Client: How does a binder grip a site made mostly of strands, where tyrosine rings and a leucine lie among charged side chains and exposed backbone? The target is a MORN repeat variant from Rhodobacterales, and the binder is a nanobody.

Target sequence: MRVTLTFLMLLAAPVWAQSFVLKSGDAAFENAELDQRLRGQVLTFFDDGQSKYYEDGRYSYTYANDGGTAYGYWDINPAGAVCIQFLNEQTRCDMYVKNGDRLILITEEGHRFPVRP

Starting nanobody: EVQLVESGGRLVRTGGSLRLSCAASGFTISDYEMGWFRQAPGKEREVVAAISGNGSMSWHADSVKGRFTISRDNAKNTVYLQMNSLKPEDTAVYYCAAFYFLPGRSYVEEYWGQGTQVTVSS

Here is the predicted structure of the unmutated complex.
Amino acid sequence: MRVTLTFLMLLAAPVWAQSFVLKSGDAAFENAELDQRLRGQVLTFFDDGQSKYYEDGRYSYTYANDGGTAYGYWDINPAGAVCIQFLNEQTRCDMYVKNGDRLILITEEGHRFPVRP
Amino acid sequence: EVQLVESGGRLVRTGGSLRLSCAASGFTISDYEMGWFRQAPGKEREVVAAISGNGSMSWHADSVKGRFTISRDNAKNTVYLQMNSLKPEDTAVYYCAAFYFLPGRSYVEEYWGQGTQVTVSS
């Protein structure tokens, strides 16, 4: 089954209304720990998409297969979601969980995107 | 006919300033994310700065942050790059680009200018 990380730019919900579907074995991060894991890092997903979390809060996402790069700013909200404000004026929030040794991004739509180790 | 035309590139000394302009024709830039990119000899093209359609948010690469500022004037259909404190490492061909994204897709539409040469001497 092909898994592709797709940035779906639907109508933005208020942050307080957002929720994420967890599965057995998923463990959320504390915000400070998640910040340390992301800040200054490049995460490559198994579909070859890449998230870059800059030290100063800049963000970029490079699509697989020469699909270009989207730019924006990232932050962790009080609920522990990683929210991106893109230059195309869209916002999305995703949740990271640890499941065993895997780091997994969960979208608001419930899609799961494991990060390459 | 869609066109992006850069202007303002020239030879300047280290520490100098330049302002690049990018005039669009054949489409309205207000719907597009706009960017400046550069390619130095022997290097890959890299992003310099990008700006949202309404100009409310901008993004600058580490190498230029604090020195370069992207801006846009949608009424004039023009994008600018103000370049201050220039260094020899800023020597490159500078390209203007326009990008349009649809939700859930990478690029739907992109346009590129022909480039303008900036040369920074020691």
């Amino acid at each position: 089954m092909r898994v592709t990380l797709t940035f779906l730019m639907l109508l933005a919900a208020p942050v307080w209304a957002q929720s994420f579907v967890l599965k057995s074995g998923d463990a959320a991060f504390e915000n400070a720990e998640l910040d340390q894991r992301l800040r200054g890092q490049v995460l490559t997903f198994f579909d070859d998409g890449q998230s870059k979390y800059y030290e100063d809060g800049r963000y970029s996402y490079t699509y697989a297969n020469d699909g270009g790069t989207a730019y924006g700013y990232w932050d962790i909200n009080p609920a522990g979601a990683v929210c991106i404000q893109f230059l195309n004026e869209q916002t999305r929030c995703d949740m990271y969980v640890k499941n065993g040794d895997r780091l997994i991004l969960i979208t608001e739509e419930g899609h799961r995107f494991p990060v390459r180790p | 006919e869609v066109q992006l035309v850069e202007s303002g590139g020239r030879l300047v000394r280290t520490g100098g300033s330049l302002r690049l302009s990018c005039a669009a024709s054949g489409f309205t830039i207000s719907d597009y994310e706009m960017g400046w990119f550069r390619q130095a000899p022997g290097k890959e093209r890299e992003v310099v700065a990008a700006i949202s359609g309404n100009g409310s948010m901008s993004w600058h690469a580490d190498s230029v942050k604090g020195r370069f500022t992207i801006s846009r004037d949608n009424a004039k259909n023009t994008v600018y790059l103000q370049m201050n404190s220039l260094k020899p490492e800023d020597t490159a061909v500078y390209y203007c680009a326009a990008f349009y994204f649809l939700p859930g897709r990478s690029y739907v539409e992109e346009y590129w200018g022909q480039g303008t040469q900036v040369t920074v001497s020691s």

Consultant: It has to cover the greasy patches while giving polar groups partners to replace the water they lose. The structures here are modelled, so read every effect on binding as a prediction, not a measurement. Numbering is sequential along each chain, with no antibody scheme.

At the start, the binder's CDR2 lies along target Y71 to Y73 and the loop around L87, while CDR3 meets target Y63 and G67. Binder framework residues D62 and K65 form salt bridges with target R58 and D56, respectively. Each variant is compared with the template, the best design so far.

Client: Does G53V/W59Y leave the target bound more firmly than the starting design does?

Consultant: No, far less firmly, by prediction. Binder G53 only grazes target L87, but W59 rests against target Y54, R58, Y71, G72 and Y73 and hydrogen-bonds to the backbone of target Y59 and G72. The variant has no reliable bound arrangement. Tyrosine may cover too little of this patch, though the valine could also matter.

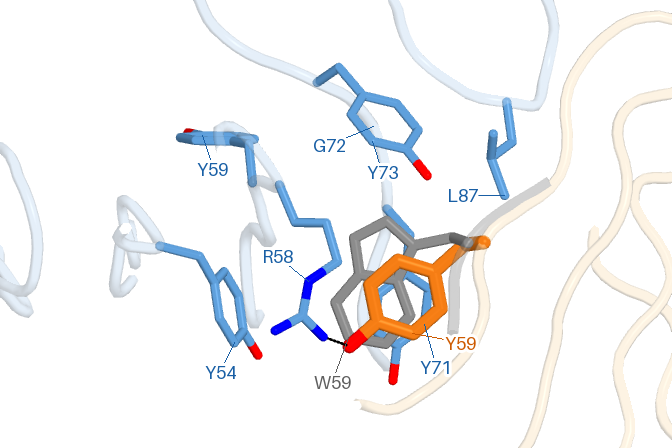
W59Y, with the old side chain gray, the new one orange, and target residues including R58, Y71 and Y73 blue. Here and below, any dashes link polar atoms that lie close in one sampled model; the text follows the consensus of the predictions, so the two can differ.

Client: Should S52D/N54K/Y107T be considered a downgrade?

Consultant: Yes, a large predicted downgrade. In the template, binder S52 sits against target L87, N54 hydrogen-bonds to target E89, and Y107 touches target G67. The variant cannot be placed with confidence. A carboxylate beside leucine could be costly, but no substitution is isolated.

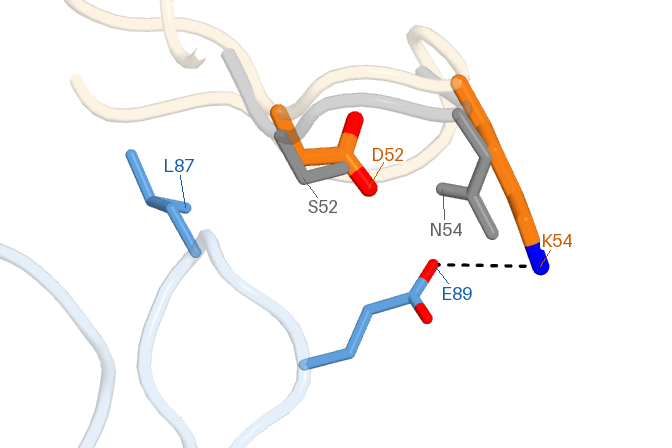
S52D/N54K beside target L87 and E89.

Client: What's the binding outcome of S52D/G104R/Y107N?

Consultant: A large predicted reduction, with no dependable docking. Binder G104 has no steady contact to lose, while the binder residues facing target L87 and G67 change again. That casts suspicion on those shared positions without clearing the arginine.

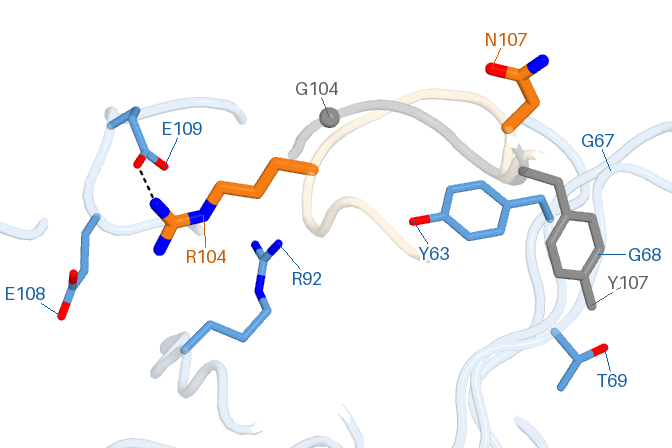
G104R/Y107N with target Y63, G67, R92 and E108.

Client: Will G53L/Y107G let the binder engage the target more strongly?

Consultant: Yes, more strongly in the model, and this becomes the template. Binder L53 reaches target N88, where glycine has no side chain to offer. Binder G107 just brushes target Y63 and G67, and N54 loses its hydrogen bond to target E89. The gain may come from the new packing, from a less bulky CDR3, or both.

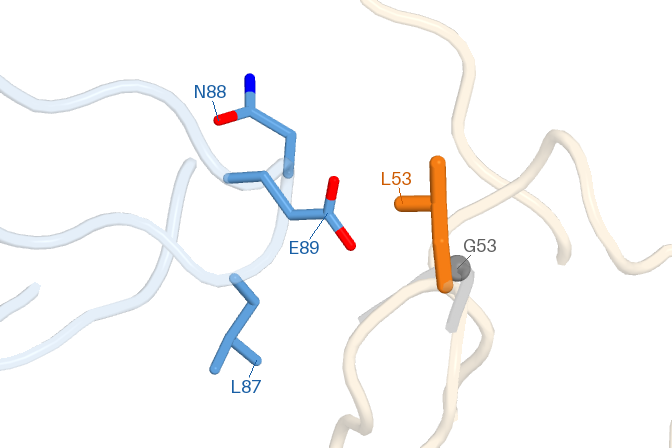
G53L beside target L87, N88 and E89.

Client: What consequence does N54S/F101M have for binding?

Consultant: Predicted binding becomes stronger, and both substitutions carry forward. Binder N54 hardly reaches target E89, whereas S54 hydrogen-bonds to it through both backbone and side chain; a short hydroxyl donor seems to suit that carboxylate. Binder M101 trades phenylalanine's contact with target A70 for F86 and keeps N88. Binder S52 also gains contact with target E89, and V108 with target Y63 and G68.

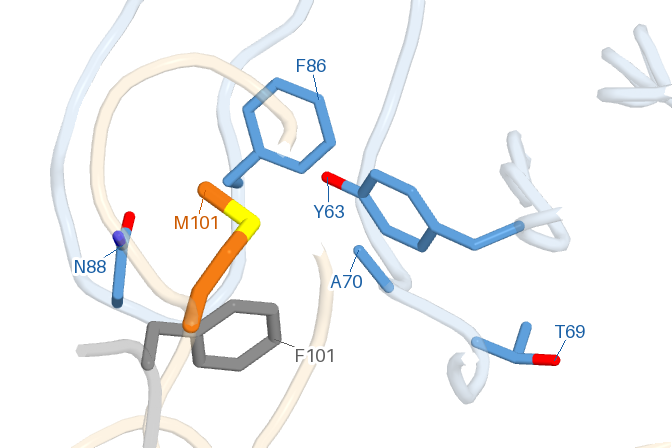
F101M among target A70, F86 and N88.

Client: Does L53D/S58A/R105Q still hold onto the target as well as before?

Consultant: No, it is predicted to hold on far less well, and its placement is uncertain. In the template, binder L53 covers target N88, and the S58 backbone bonds to target Y73. Binder R105 lies on target Y61 and pairs with target D94, though near the like-charged R92. Losing the leucine's packing and that salt bridge could both contribute.

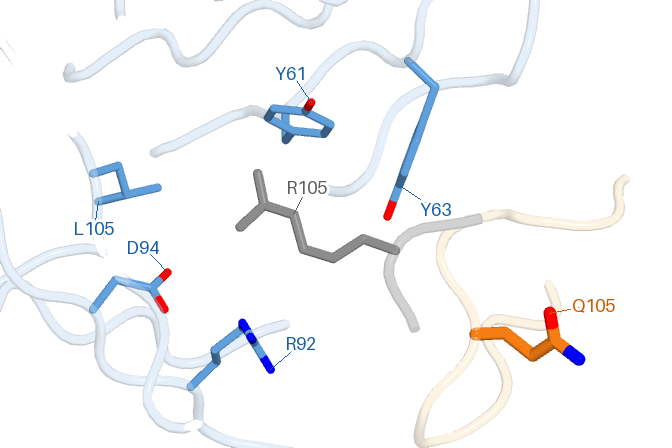
R105Q, laid onto the template's pose, with target Y61, R92 and D94.

Client: I'm curious whether S52T/G107M leaves the target bound more firmly.

Consultant: No, the prediction is far less firmly, with no convincing complex. Binder S52 nestles against target L87 and E89, and G107 skims target Y63 and G67. Both substitutions add bulk, so crowding at either spot is plausible.

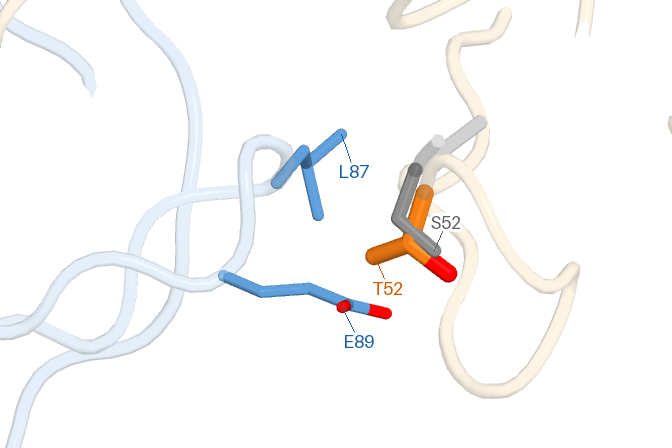
S52T beside target L87 and E89.

Client: Is E33Y/M57H a downgrade from the template?

Consultant: Yes, a severe one, as computed. Binder Y33 keeps glutamate's contact with target L87, adding target Y71 and a hydrogen bond to the T69 backbone. However, binder M57 spans target Y73, Q85 and L87, while H57 only grazes the last two, and binder W59 loses its packing against target G72. The lost packing may outweigh the tyrosine's new contacts.

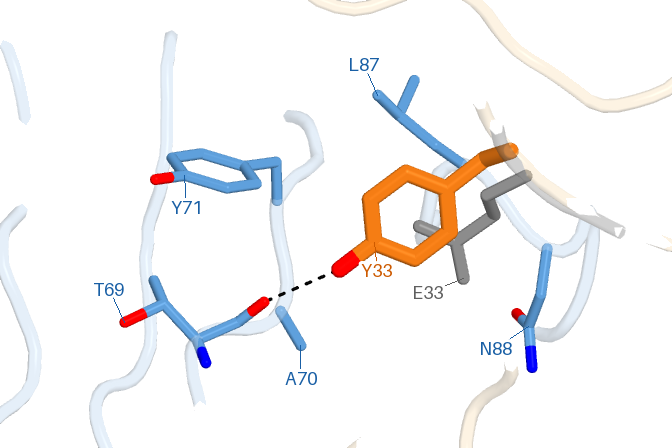
E33Y with target T69, Y71 and L87.

Client: What's the outcome of E33V/M101L/R105G?

Consultant: A predicted improvement, and the new template. Binder V33 removes a charge beside target L87 and also reaches N88. Binder L101 meets target Y63 instead of F86, retaining N88. Binder G105 gives up arginine's contacts, including the salt bridge, but avoids the like charge of target R92 and bonds through its backbone to target Y63. Elsewhere, binder F37 gains target Y71 and S52 loses target E89. Shedding awkward charges may help, though the credit cannot be divided.

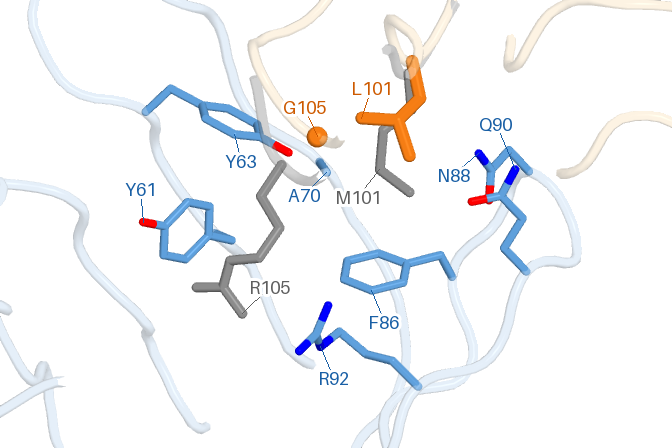
M101L/R105G with target Y61, Y63, F86, N88 and R92.

Client: Will S106F make the binder engage more strongly?

Consultant: No, less strongly, according to the prediction. Binder S106 lightly touches target Y63, and phenylalanine finds no lasting partner. The ring may stay exposed or disturb the loop, but the contacts don't settle it.

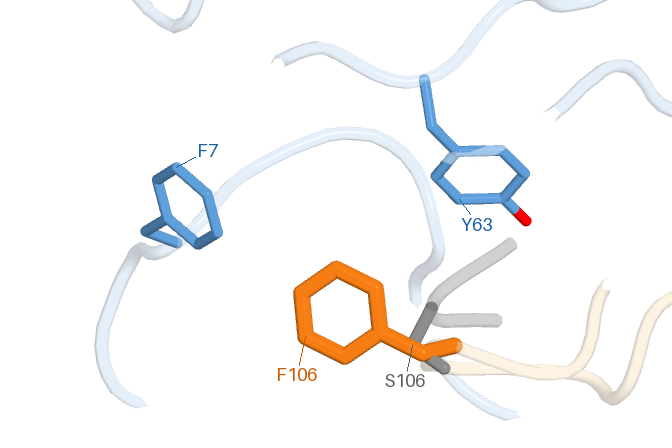
S106F with target F7 and Y63.

Client: What does F99Q do to binding?

Consultant: Binding is expected to become stronger, and Q99 joins the template. Binder F99 has no steady target contact, whereas glutamine hydrogen-bonds to the backbone of target T69. Its amide apparently satisfies an exposed polar group on the strand, and the gain comes even though binder F37 loses contact with target Y71.

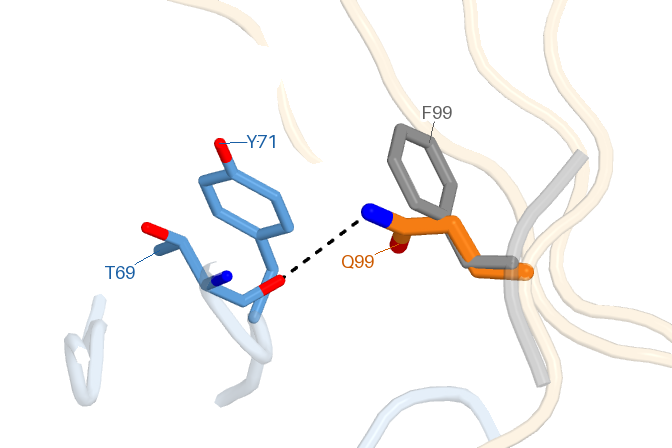
F99Q beside target T69 and Y71.

Client: Does S52L/W59F/G107L hold on as well as the template?

Consultant: No, far less well in the model, with no trustworthy binding mode. Phenylalanine lacks the breadth and ring NH that binder W59 brings to the patch around target Y71. The leucines also add bulk near target L87 and G67, so there are several possible causes.

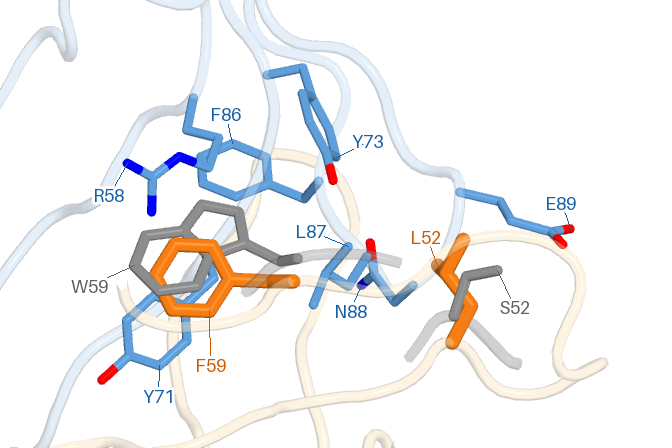
S52L/W59F with target R58, Y71, Y73 and L87.

Client: Would I51L/L101F leave the target more firmly bound?

Consultant: No, about as firmly by prediction, so the template stays. Either residue at binder position 51 merely brushes target L87. Binder L101 now rests on target A70 and N88; phenylalanine adds target F86, while binder M57 loses target Y73. These changes may offset each other.

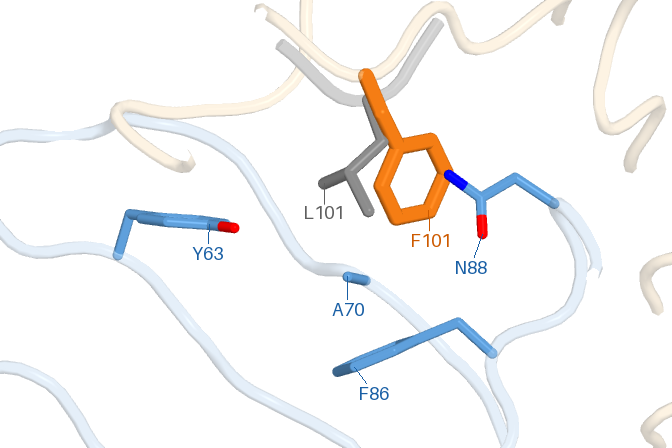
L101F among target A70, F86 and N88.

Client: Should we count S52E/S58N/W59S as a downgrade?

Consultant: Yes, a steep predicted one, with no clear docking position. Serine cannot cover the target tyrosines as binder W59 does, and glutamate brings length and charge toward target L87. Binder S58 bonds to target Y73 through its backbone, so the asparagine's part is harder to judge.

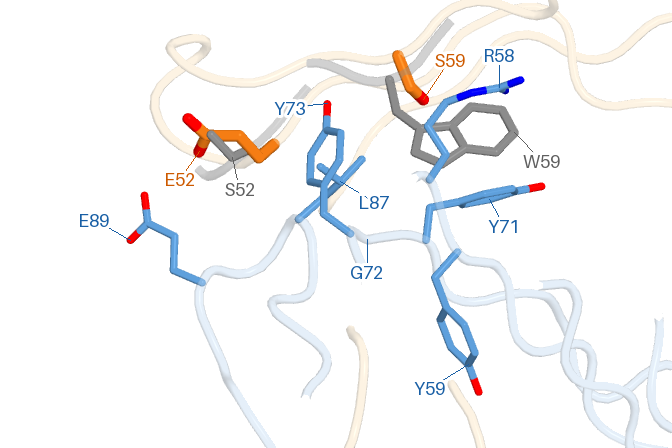
S52E/W59S with target R58, Y71, Y73, L87 and E89.

Client: How does binding turn out with S52F/M57Y/G107Y?

Consultant: A large computed reduction, and the complex is poorly defined. Rings replace the binder's small serine at target L87, its flexible methionine across target Y73, Q85 and L87, and its glycine near target G67. There may be too little room for them.

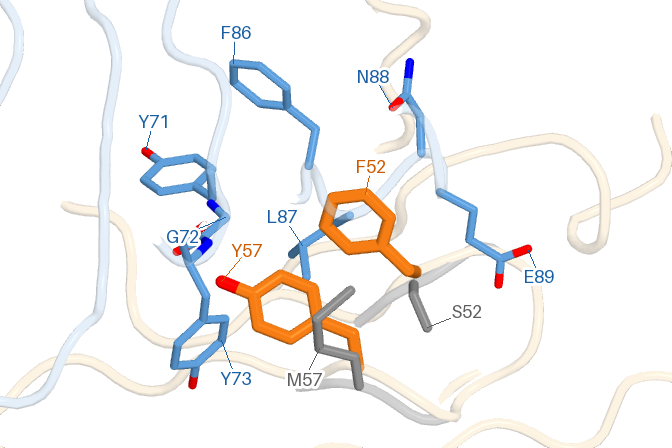
S52F/M57Y, laid onto the template's pose, with target Y73, L87 and E89.

Client: Will D31N/L101P give stronger engagement?

Consultant: No, predicted binding is about as strong, and the template is unchanged. Binder position 31 has no steady contact either way. Proline gives up leucine's contacts with target A70 and N88, while binder V108 gains target T69. This suggests that packing from position 101 is dispensable or can be made up elsewhere.

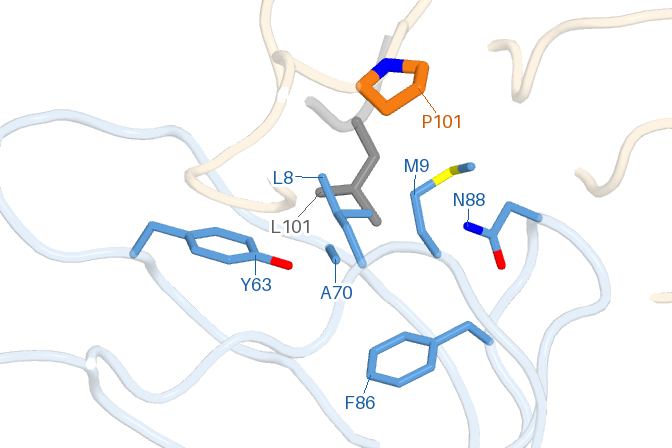
L101P with target Y63, A70, F86 and N88.

Client: What consequence does W59D have?

Consultant: Predicted binding becomes far weaker, and no credible bound arrangement remains. A short, charged side chain replaces the binder's indole against target Y54, R58 and Y71 to Y73. Because this substitution stands alone, it points directly to position 59. Any attraction to target R58 seems unable to replace the ring's packing and hydrogen bonding.

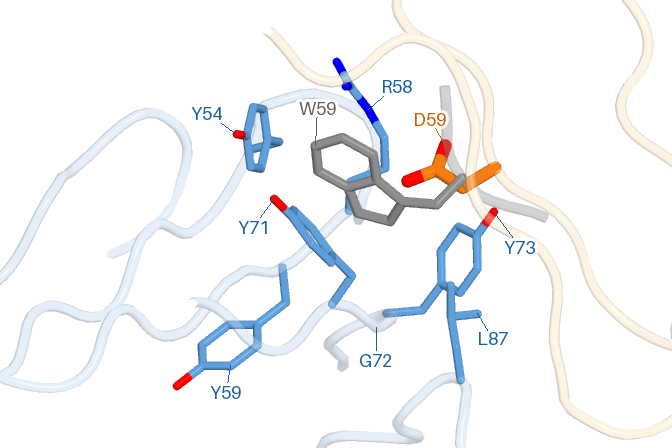
W59D among target Y54, R58, Y71 and Y73.

Client: Which design comes out best overall?

Consultant: The template that adds F99Q, which is predicted to bind far better than the start. Relative to the starting sequence, it carries E33V/G53L/N54S/F99Q/F101L/R105G/Y107G.

Its sequence: EVQLVESGGRLVRTGGSLRLSCAASGFTISDYVMGWFRQAPGKEREVVAAISLSGSMSWHADSVKGRFTISRDNAKNTVYLQMNSLKPEDTAVYYCAAQYLLPGGSGVEEYWGQGTQVTVSS

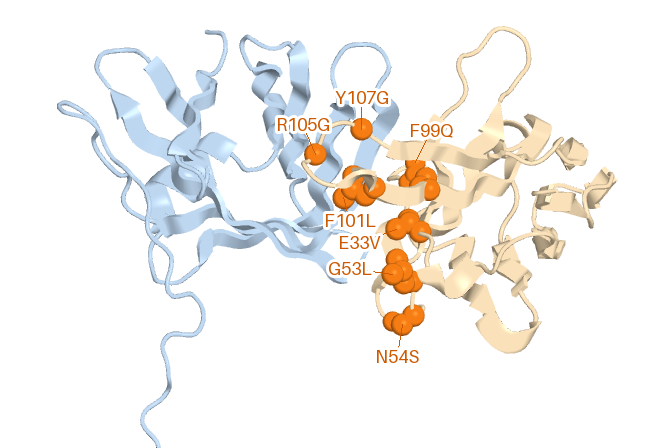
The whole final complex, with the target pale blue, the binder pale orange, and side chains that differ from the start as orange spheres.

Client: So what does this target want from a binder?

Consultant: The predictions favor tryptophan at binder position 59, covering the target's tyrosine patch and bonding to its backbone. Around it, the binder's flexible M57 spans target Y73, Q85 and L87, V47 meets target Y71, and the S58 and H60 backbones bond to target Y73 and R58. Binder D62 and K65 keep their salt bridges, though no variant tests them.

Along target L87 to E89, they favor nonpolar V33 and L53, small S52 and hydrogen-bonding S54 on the binder. In CDR3, they favor an amide at 99 for the target T69 backbone and glycines at 105 and 107, with V108 lying on target Y63 and G68 and pairing backbones with target G67. Binder position 101 appears tolerant.

They argue against replacing binder W59 or putting phenylalanine at 106. Larger side chains at binder positions 52 and 107, rings at 57, and valine or aspartate at 53 also look risky, although those appear only alongside other substitutions.